Target, a VapC family toxin of a type II toxin-antitoxin system from Planctomycetota: MKRSAYLETTIIGYLAMRNSRDVRVAANQLSTREWWDDHRPDFDIFVSQFVLDECDQGDPTAADERRIYLKNIPVLDMNQAVEQLADAISMELQIPPKARIDAFHISMAAVHGVQFLLTWNCKHIANPEHRPRIERACRDRGIEPPLICTPFDMLEI

Starting binder, an 88-residue minibinder: MTTEERFEEVEARLLAAPPERRALIRAHMEELRREVASKPFRELLDPEGVEAIARRYEGITEAERQLLAEYLVLLMRLAAEARRRARR

Predicted structure:
């Protein structure tokens, strides 16, 4: 059975992003592209309405390019368990209100039993200081937490 | 392809460039080596925003920027392996 991966918004952003003038951003684009081209076929991949909504923001041309990558990716359903876990995660991590969507990305993956959460959001999602609290919030509710990875991390597996 | 072979590939591409371009790119490579040695991976992997600081690399071509990006990925892979070995 294939492993499963939830693609957080920043993954789609790096796939659709054109010419970066920052070498570090370009390096992350390379890792993302390698995973997408060479390793993505080994995974069942998922997004959520939060990813769709975030990908629709900003420049319309860039949004159109992101939409191409989202085509045919199954969209996970919002439900009460997702909302409750996202609230718990938001409180545990003290995530500011304007970044509350970051907790929903984690909760969507966790509640739906997705094994990997793939993201470049190292401030709130792929943050080692947050990991024990995220895991506790999930397990207190009988939910196995996802393994939160960047594409760089995934290529090391 | 091994990490060492990928470094050799990057070096070969650099050596094909004119001497003044090589000197410029080697200076950037040295800066990247210092950053990887001194910063946690979380900081390196999460540069601020998609509007990231383009001025740092002003005056380099797209091909040169791509070469530096490949070099940085390889540096981080070596550093990650070294950290795993140090924990054993």
């Amino acid at each position: 059975m294939k492993r499963s991966a939830y693609l957080e918004t920043t993954i789609i952003g790096y796939l659709a992003m054109r010419n970066s003038r920052d070498v570090r951003v370009a390096a992350n684009q390379l890792s993302t592209r390698e995973w997408w081209d060479d390793h993505r076929p080994d995974f069942d991949i998922f997004v959520s309405q939060f990813v769709l909504d975030e990908c629709d923001q900003g420049d319309p041309t860039a949004a159109d390019e992101r939409r191409i990558y989202l085509k045919n990716i199954p969209v996970l359903d919002m439900n009460q368990a997702v909302e409750q876990l996202a609230d718990a995660i938001s409180m545990e991590l003290q995530i500011p209100p304007k970044a509350r969507i970051d907790a929903f990305h984690i909760s969507m993956a966790a509640v739906h039993g997705v094994q990997f959460l793939l993201t470049w959001n190292c401030k709130h999602i792929a943050n080692p200081e947050h990991r024990p609290r995220i895991e506790r919030a999930c397990r207190d509710r009988g939910i196995e937490p996802p393994l939160i990875c960047t594409p760089f991390d995934m290529l090391e597996i | 392809m091994t990490t060492e072979e990928r470094f050799e590939e990057v070096e070969a591409r650099l050596l094909a460039a004119p001497p003044e371009r090589r000197a410029l790119i080697r200076a950037h490579m040295e800066e990247l080596r210092r950053e990887v040695a001194s910063k946690p991976f979380r900081e390196l992997l999460d540069p601020e925003g998609v509007e990231a600081i383009a001025r740092r690399y002003e005056g380099i071509t797209e091909a040169e920027r791509q070469l530096l990006a490949e070099y940085l990925v390889l540096l981080m892979r070596l550093a990650a392996e070294a950290r795993r070995r140090a924990r054993r």

The site spans the target's loop and helix from N19 to E34, a patch around W120 and C122, and a helix carrying F152 and E156. The binder meets it mainly through helices 3 to 5 and nearby loops. Every structure here, and every gain, loss or tie, is computed rather than measured. Mutations are always in the binder, and each variant is compared with the parent, the best design so far.

Problem: What do M76R and E81R, both in helix 5, do to the starting binder?

Solution: They are predicted to strengthen binding greatly, and the variant becomes the parent. Binder R76 keeps methionine's packing on target F152 and adds a hydrogen bond to target N28, plausibly because arginine combines a long nonpolar stem with a polar tip. Position 81 makes no steady contact either way. The pose also shifts, so credit remains uncertain.

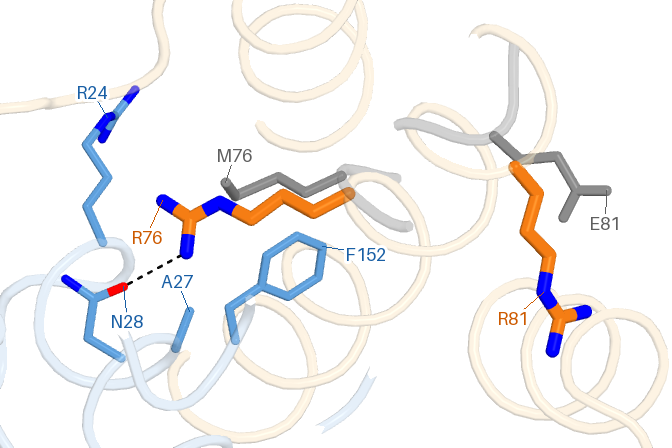
M76R and E81R with target R24, A27, N28 and F152; old side chains are gray, new ones orange and target residues blue. Here and below, any dashes link polar atoms that lie close in one sampled model; only those that persist from model to model count as bonds in the text.

Problem: How do E31R, L45V and E70D fare?

Solution: Predicted binding is much weaker. In binder helix 2, reversing the charge at 31 removes a salt bridge to target R24, a possible cause. In helix 3, V45 still packs on target W120 and adds contacts with C122 and N28. Binder position 70 only grazes target L30, before and after.

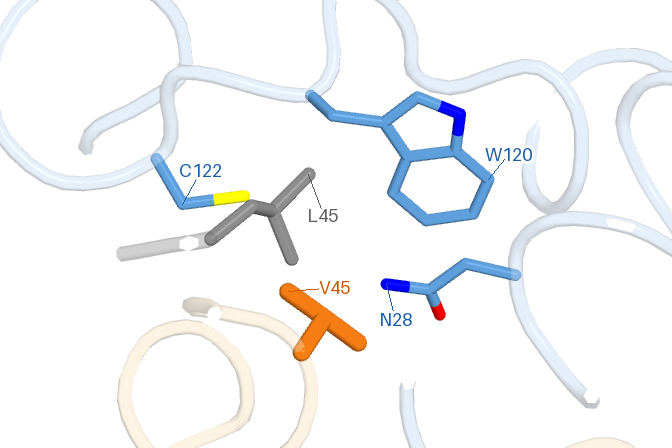
L45V with target N28, W120 and C122, the old binder laid onto the new pose.

Problem: What follows from L72E and A80L in helix 5?

Solution: The pair is predicted to impair binding severely, and the variant cannot be placed reliably on the target. In the parent, L72 rests on target R24 and A27, and A80 on target F152. Burying a charge or crowding F152 could be responsible.

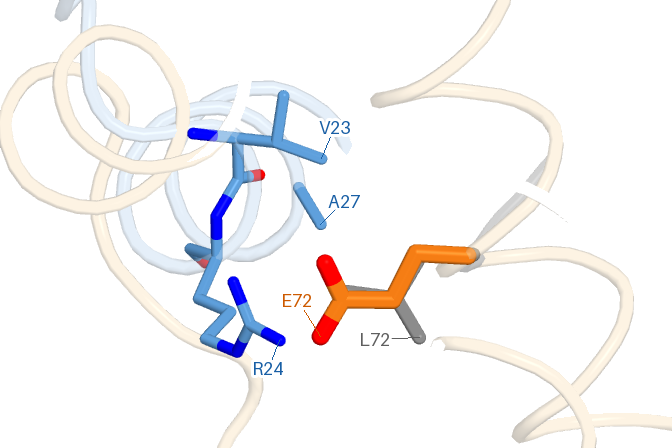
L72E with target V23, R24 and A27, the variant laid onto the parent's pose.

Problem: What about L15E, V50T and R65V?

Solution: Predicted binding is stronger, and all three are carried forward. In helix 5, R65 lay against the similarly charged target R21; valine packs on both R21 and V23, probably relieving repulsion. Binder positions 15 and 50 have no steady contact in either design.

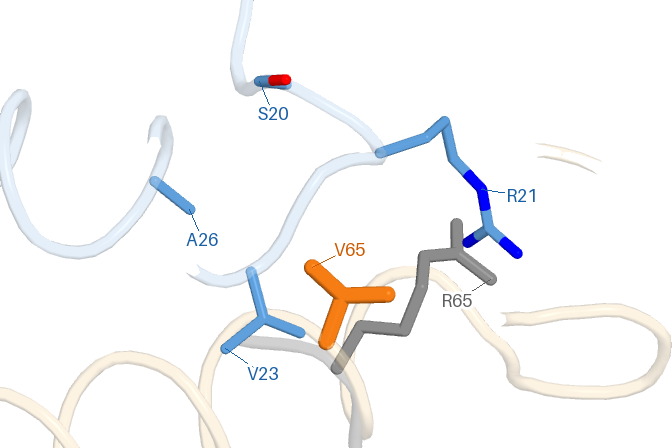
R65V with target S20, R21, V23 and A26.

Problem: How does the binder respond to L24R, I53Y and I60T?

Solution: These are predicted to improve binding, giving a new parent. In helix 4, isoleucine 53 packed on target R21 and D22, whereas tyrosine packs on D22 and R24, whose flat charged group may suit an aromatic ring. Binder loop position 60 keeps its backbone hydrogen bond to target R21, and binder position 24 has no steady contact.

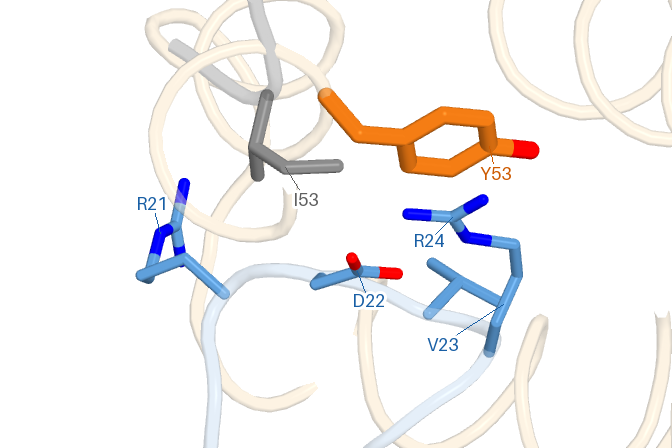
I53Y with target R21, D22, V23 and R24.

Problem: What is the effect of R42I, D46T and L68Y?

Solution: They are predicted to weaken binding. Position 42, in binder helix 3, moves from target C122 to W120 and F152, while binder F41 loses F152. In the next loop, T46 gives up aspartate's hydrogen bonds to the backbone of target C122 and K123. Binder Y68 packs on target V23 as leucine did. The rearrangement around helix 3 may be the cost.

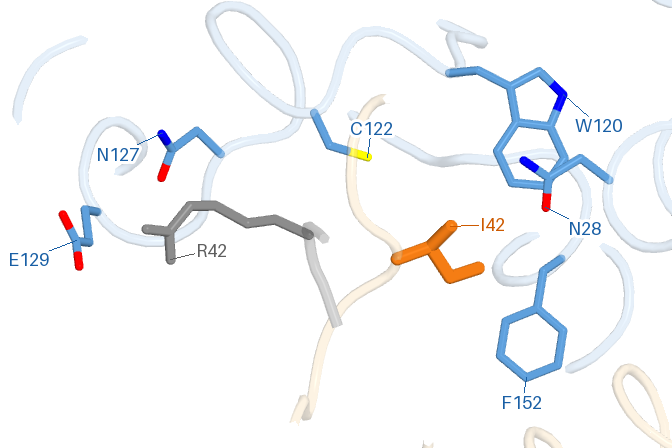
R42I with target N28, W120, C122, N127, E129 and F152.

Problem: How do P47G and Y53E compare with the parent?

Solution: Predicted binding is weaker. Binder G47 loses proline's packing on target R24 and may loosen its loop. E53 replaces the ring's packing with a negative charge near target D22, which probably repels it.

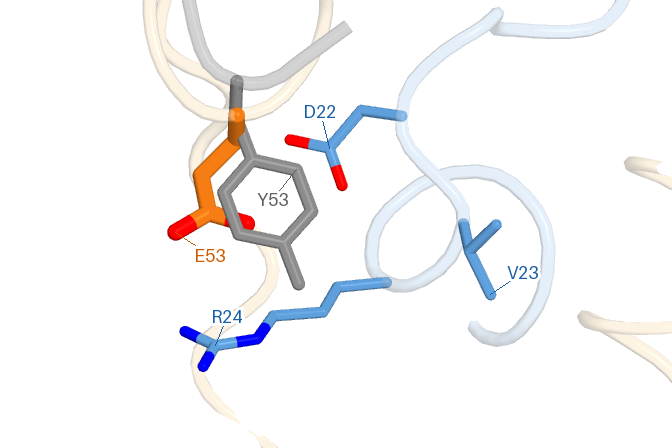
Y53E with target D22, V23 and R24.

Problem: What happens with E48D, G49E and R77Y?

Solution: Predicted binding is essentially unchanged, so the parent stays. In helix 5, Y77 loses arginine's salt bridges to target E34 and E156 but packs on F152, L155 and E156. In the binder loop, D48 keeps a backbone hydrogen bond to target R24 and gains a salt bridge to K123; position 49 remains peripheral. Gains and losses may cancel.

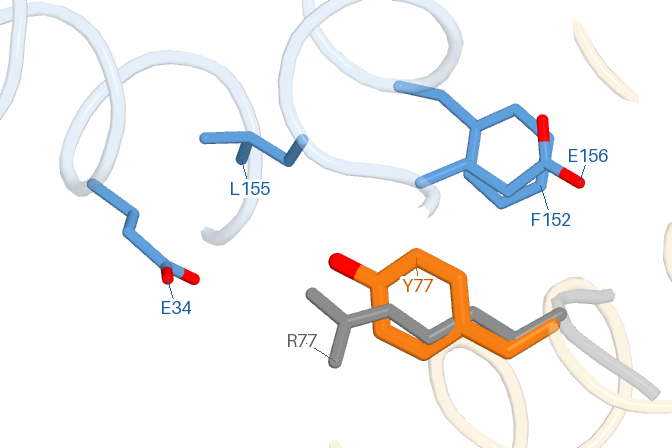
R77Y with target E34, F152, L155 and E156.

Problem: Where do Y53R, L72R and R81M lead?

Solution: They are predicted to impair binding. Both new arginines preserve packing but bring positive charge close to target R24, which may outweigh the salt bridge from binder R53 to target D22. M81 also loses the salt bridge that R81 makes with target E156 in the current parent.

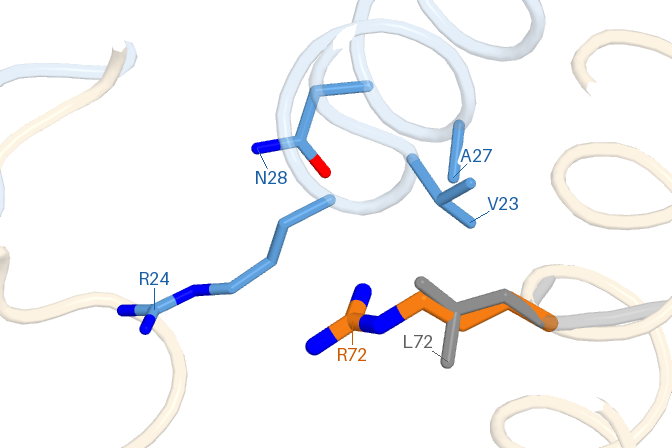
L72R with target V23, R24, A27 and N28.

Problem: What comes of T60I, L72N and R77K?

Solution: There is little change in predicted binding, and none is kept. Binder N72 still packs on target V23 and A27, though not R24, suggesting that an uncharged polar residue is tolerable here. Binder K77 retains the salt bridge to target E156 but loses E34 and F152. The backbone bond from binder position 60 persists, as it needs no particular side chain.

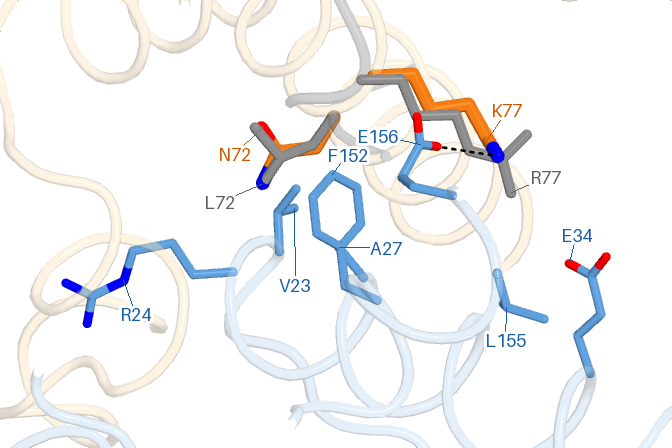
R77K and L72N with target V23, R24, A27, E34, F152, L155 and E156.

Problem: What do E58R and R81F change?

Solution: Predicted binding stays about level, and the parent stands. Binder loop position 58 only brushes target R21 with either charge. F81 drops the salt bridge to target E156, which therefore seems dispensable.

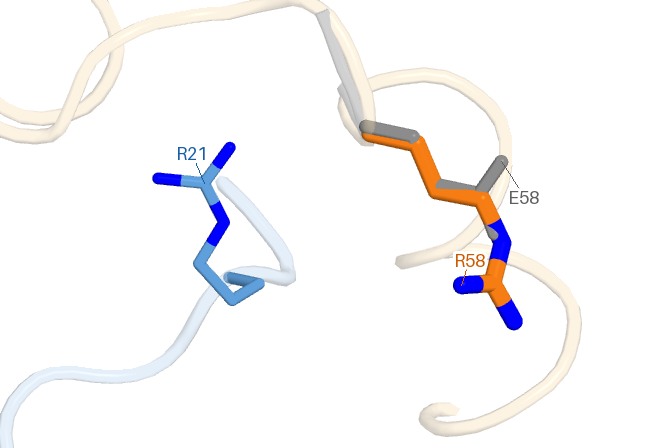
E58R with target R21.

Problem: How do E48Y and E70D perform?

Solution: The pair is predicted to weaken binding. Y48 loses the backbone hydrogen bond to target R24, and nearby binder D46 loses its bonds to target C122 and K123, suggesting a displaced loop. In helix 5, the shorter D70 hardly reaches target L30, where glutamate packed.

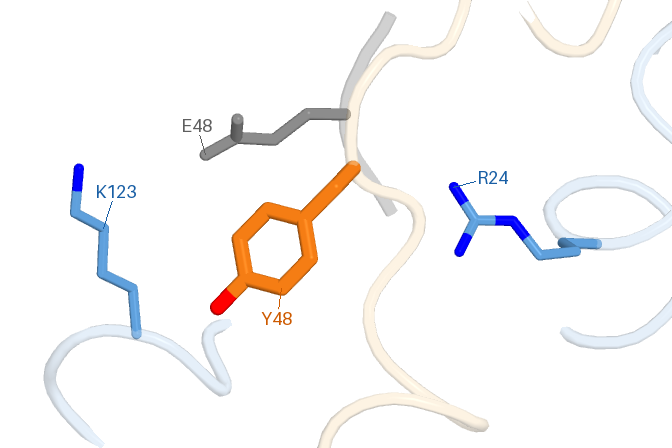
E48Y with target R24 and K123.

Problem: What results from E48R, V73L and R77N?

Solution: Predicted binding is far weaker. Binder R48 loses the backbone bond to target R24, and the D46 bonds go too. In helix 5, L73 leaves target A27 and L30 for F152, while N77 forfeits the salt bridges to target E34 and E156 with almost no packing in return. Loop and helix may both contribute.

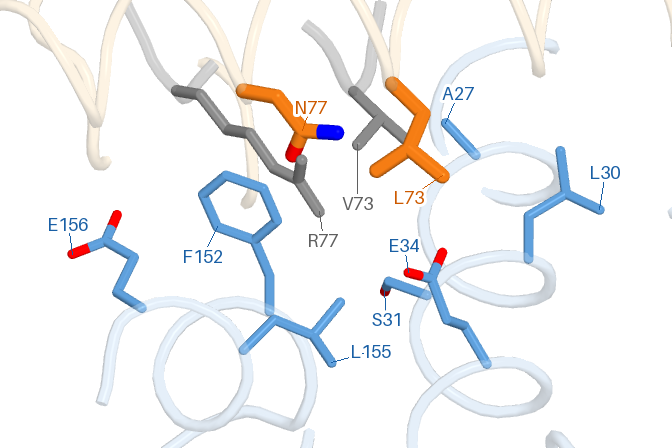
V73L and R77N with target A27, L30, S31, E34, F152, L155 and E156.

Problem: What about T50R with L68M?

Solution: They are predicted to impair binding sharply. In the parent's helix 4, T50 packs on target D22 and V25; arginine only skims D22 and R24, and the binder's D46 hydrogen bonds disappear. M68 keeps leucine's contact with target V23, so the long, charged residue at 50 is the likelier cause.

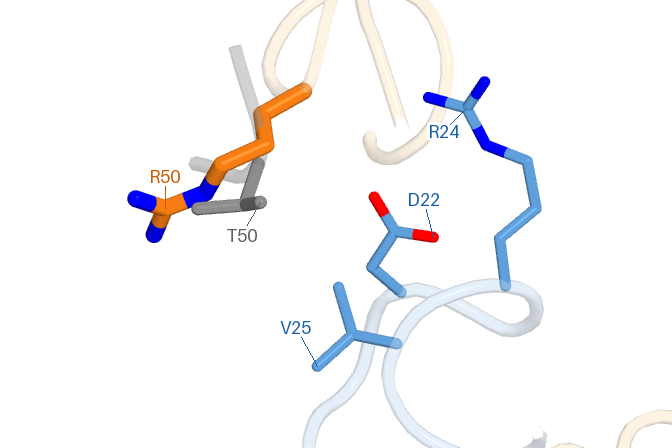
T50R with target D22, R24 and V25.

Problem: How does the combination L45K, T50I and Y53E fare?

Solution: Predicted binding is much weaker. Binder K45 abandons leucine's packing on target W120 and F152 and its backbone bond to N28, lying against target R24 instead; that aromatic patch probably suits a charge poorly. Binder I50 loses target V25 and only grazes D22. Binder E53 gains a salt bridge to target R24 but again sits near the negative D22.

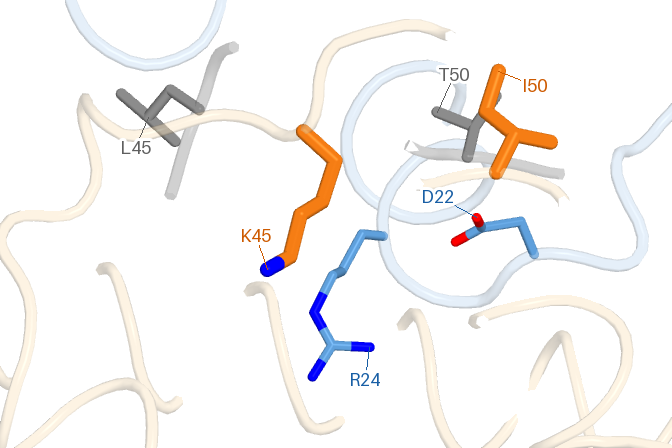
L45K and T50I with target D22 and R24, the old binder laid onto the new pose.

Problem: What do R42Q, D46A and V65I do?

Solution: They leave predicted binding much the same and are not kept. Binder I65 packs on target R21 and adds V23, while binder Q42 moves from target C122 to P128. A46 still packs on C122 without aspartate's hydrogen bonds, so their loss alone may not explain the earlier setbacks.

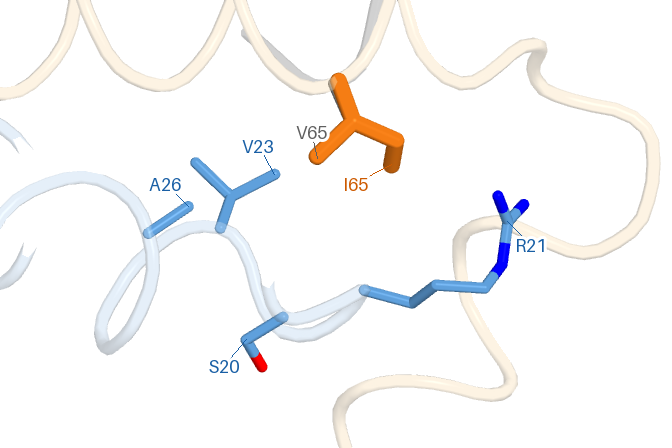
V65I with target S20, R21, V23 and A26.

Problem: What is the outcome of R6N, A54D and Q66S?

Solution: They are predicted to weaken binding. In helix 4, D54 trades alanine's packing on target R21 and D22 for a hydrogen bond to D22's backbone. Binder T50 loses its packing and binder Y57 its backbone bond to target R21, so aspartate may unsettle this helix. Binder positions 6 and 66 had only glancing contacts.

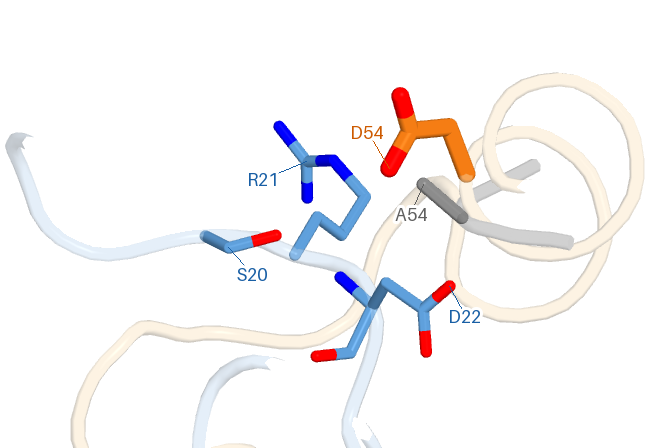
A54D with target S20, R21 and D22.

The best design overall carries M76R, E81R, L15E, V50T, R65V, L24R, I53Y and I60T. Its predicted binding is far stronger than the starting binder's, and its interface is modelled with confidence.

Final sequence: MTTEERFEEVEARLEAAPPERRARIRAHMEELRREVASKPFRELLDPEGTEAYARRYEGTTEAEVQLLAEYLVLLRRLAARARRRARR

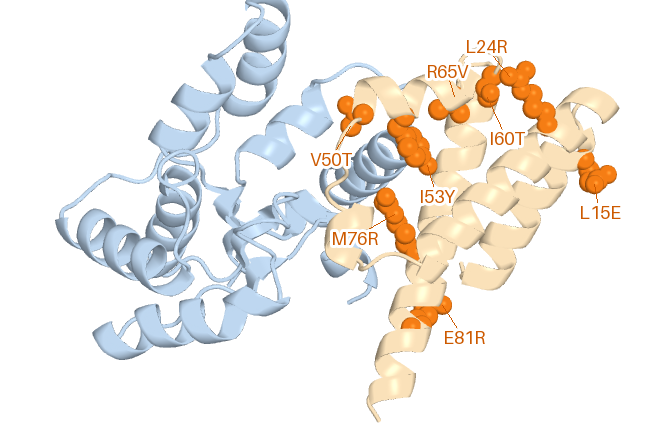
The final complex, with the target pale blue, the binder pale orange and side chains that differ from the start as orange spheres.

Because mutations came in groups, preferences at single positions are inferences. The predictions favor covering target R21 to A27 with uncharged binder side chains: small at 50 and 54, aromatic at 53, and aliphatic at 65, 69, 72 and 73. They favor leucine at binder position 45 against target W120 and F152, and arginine at 76 to reach both N28 and F152. The binder loop does best with proline at 47 and an acidic residue at 48, where the backbone bonds to target R24. Binder position 77 seems to need a long basic or aromatic side chain near target E156, while 58, 60 and 81 look permissive. The predictions argue against charge at binder positions 45, 53, 54 and 72, arginine at 65 beside target R21, and arginine or tyrosine at 48 or larger residues at 50.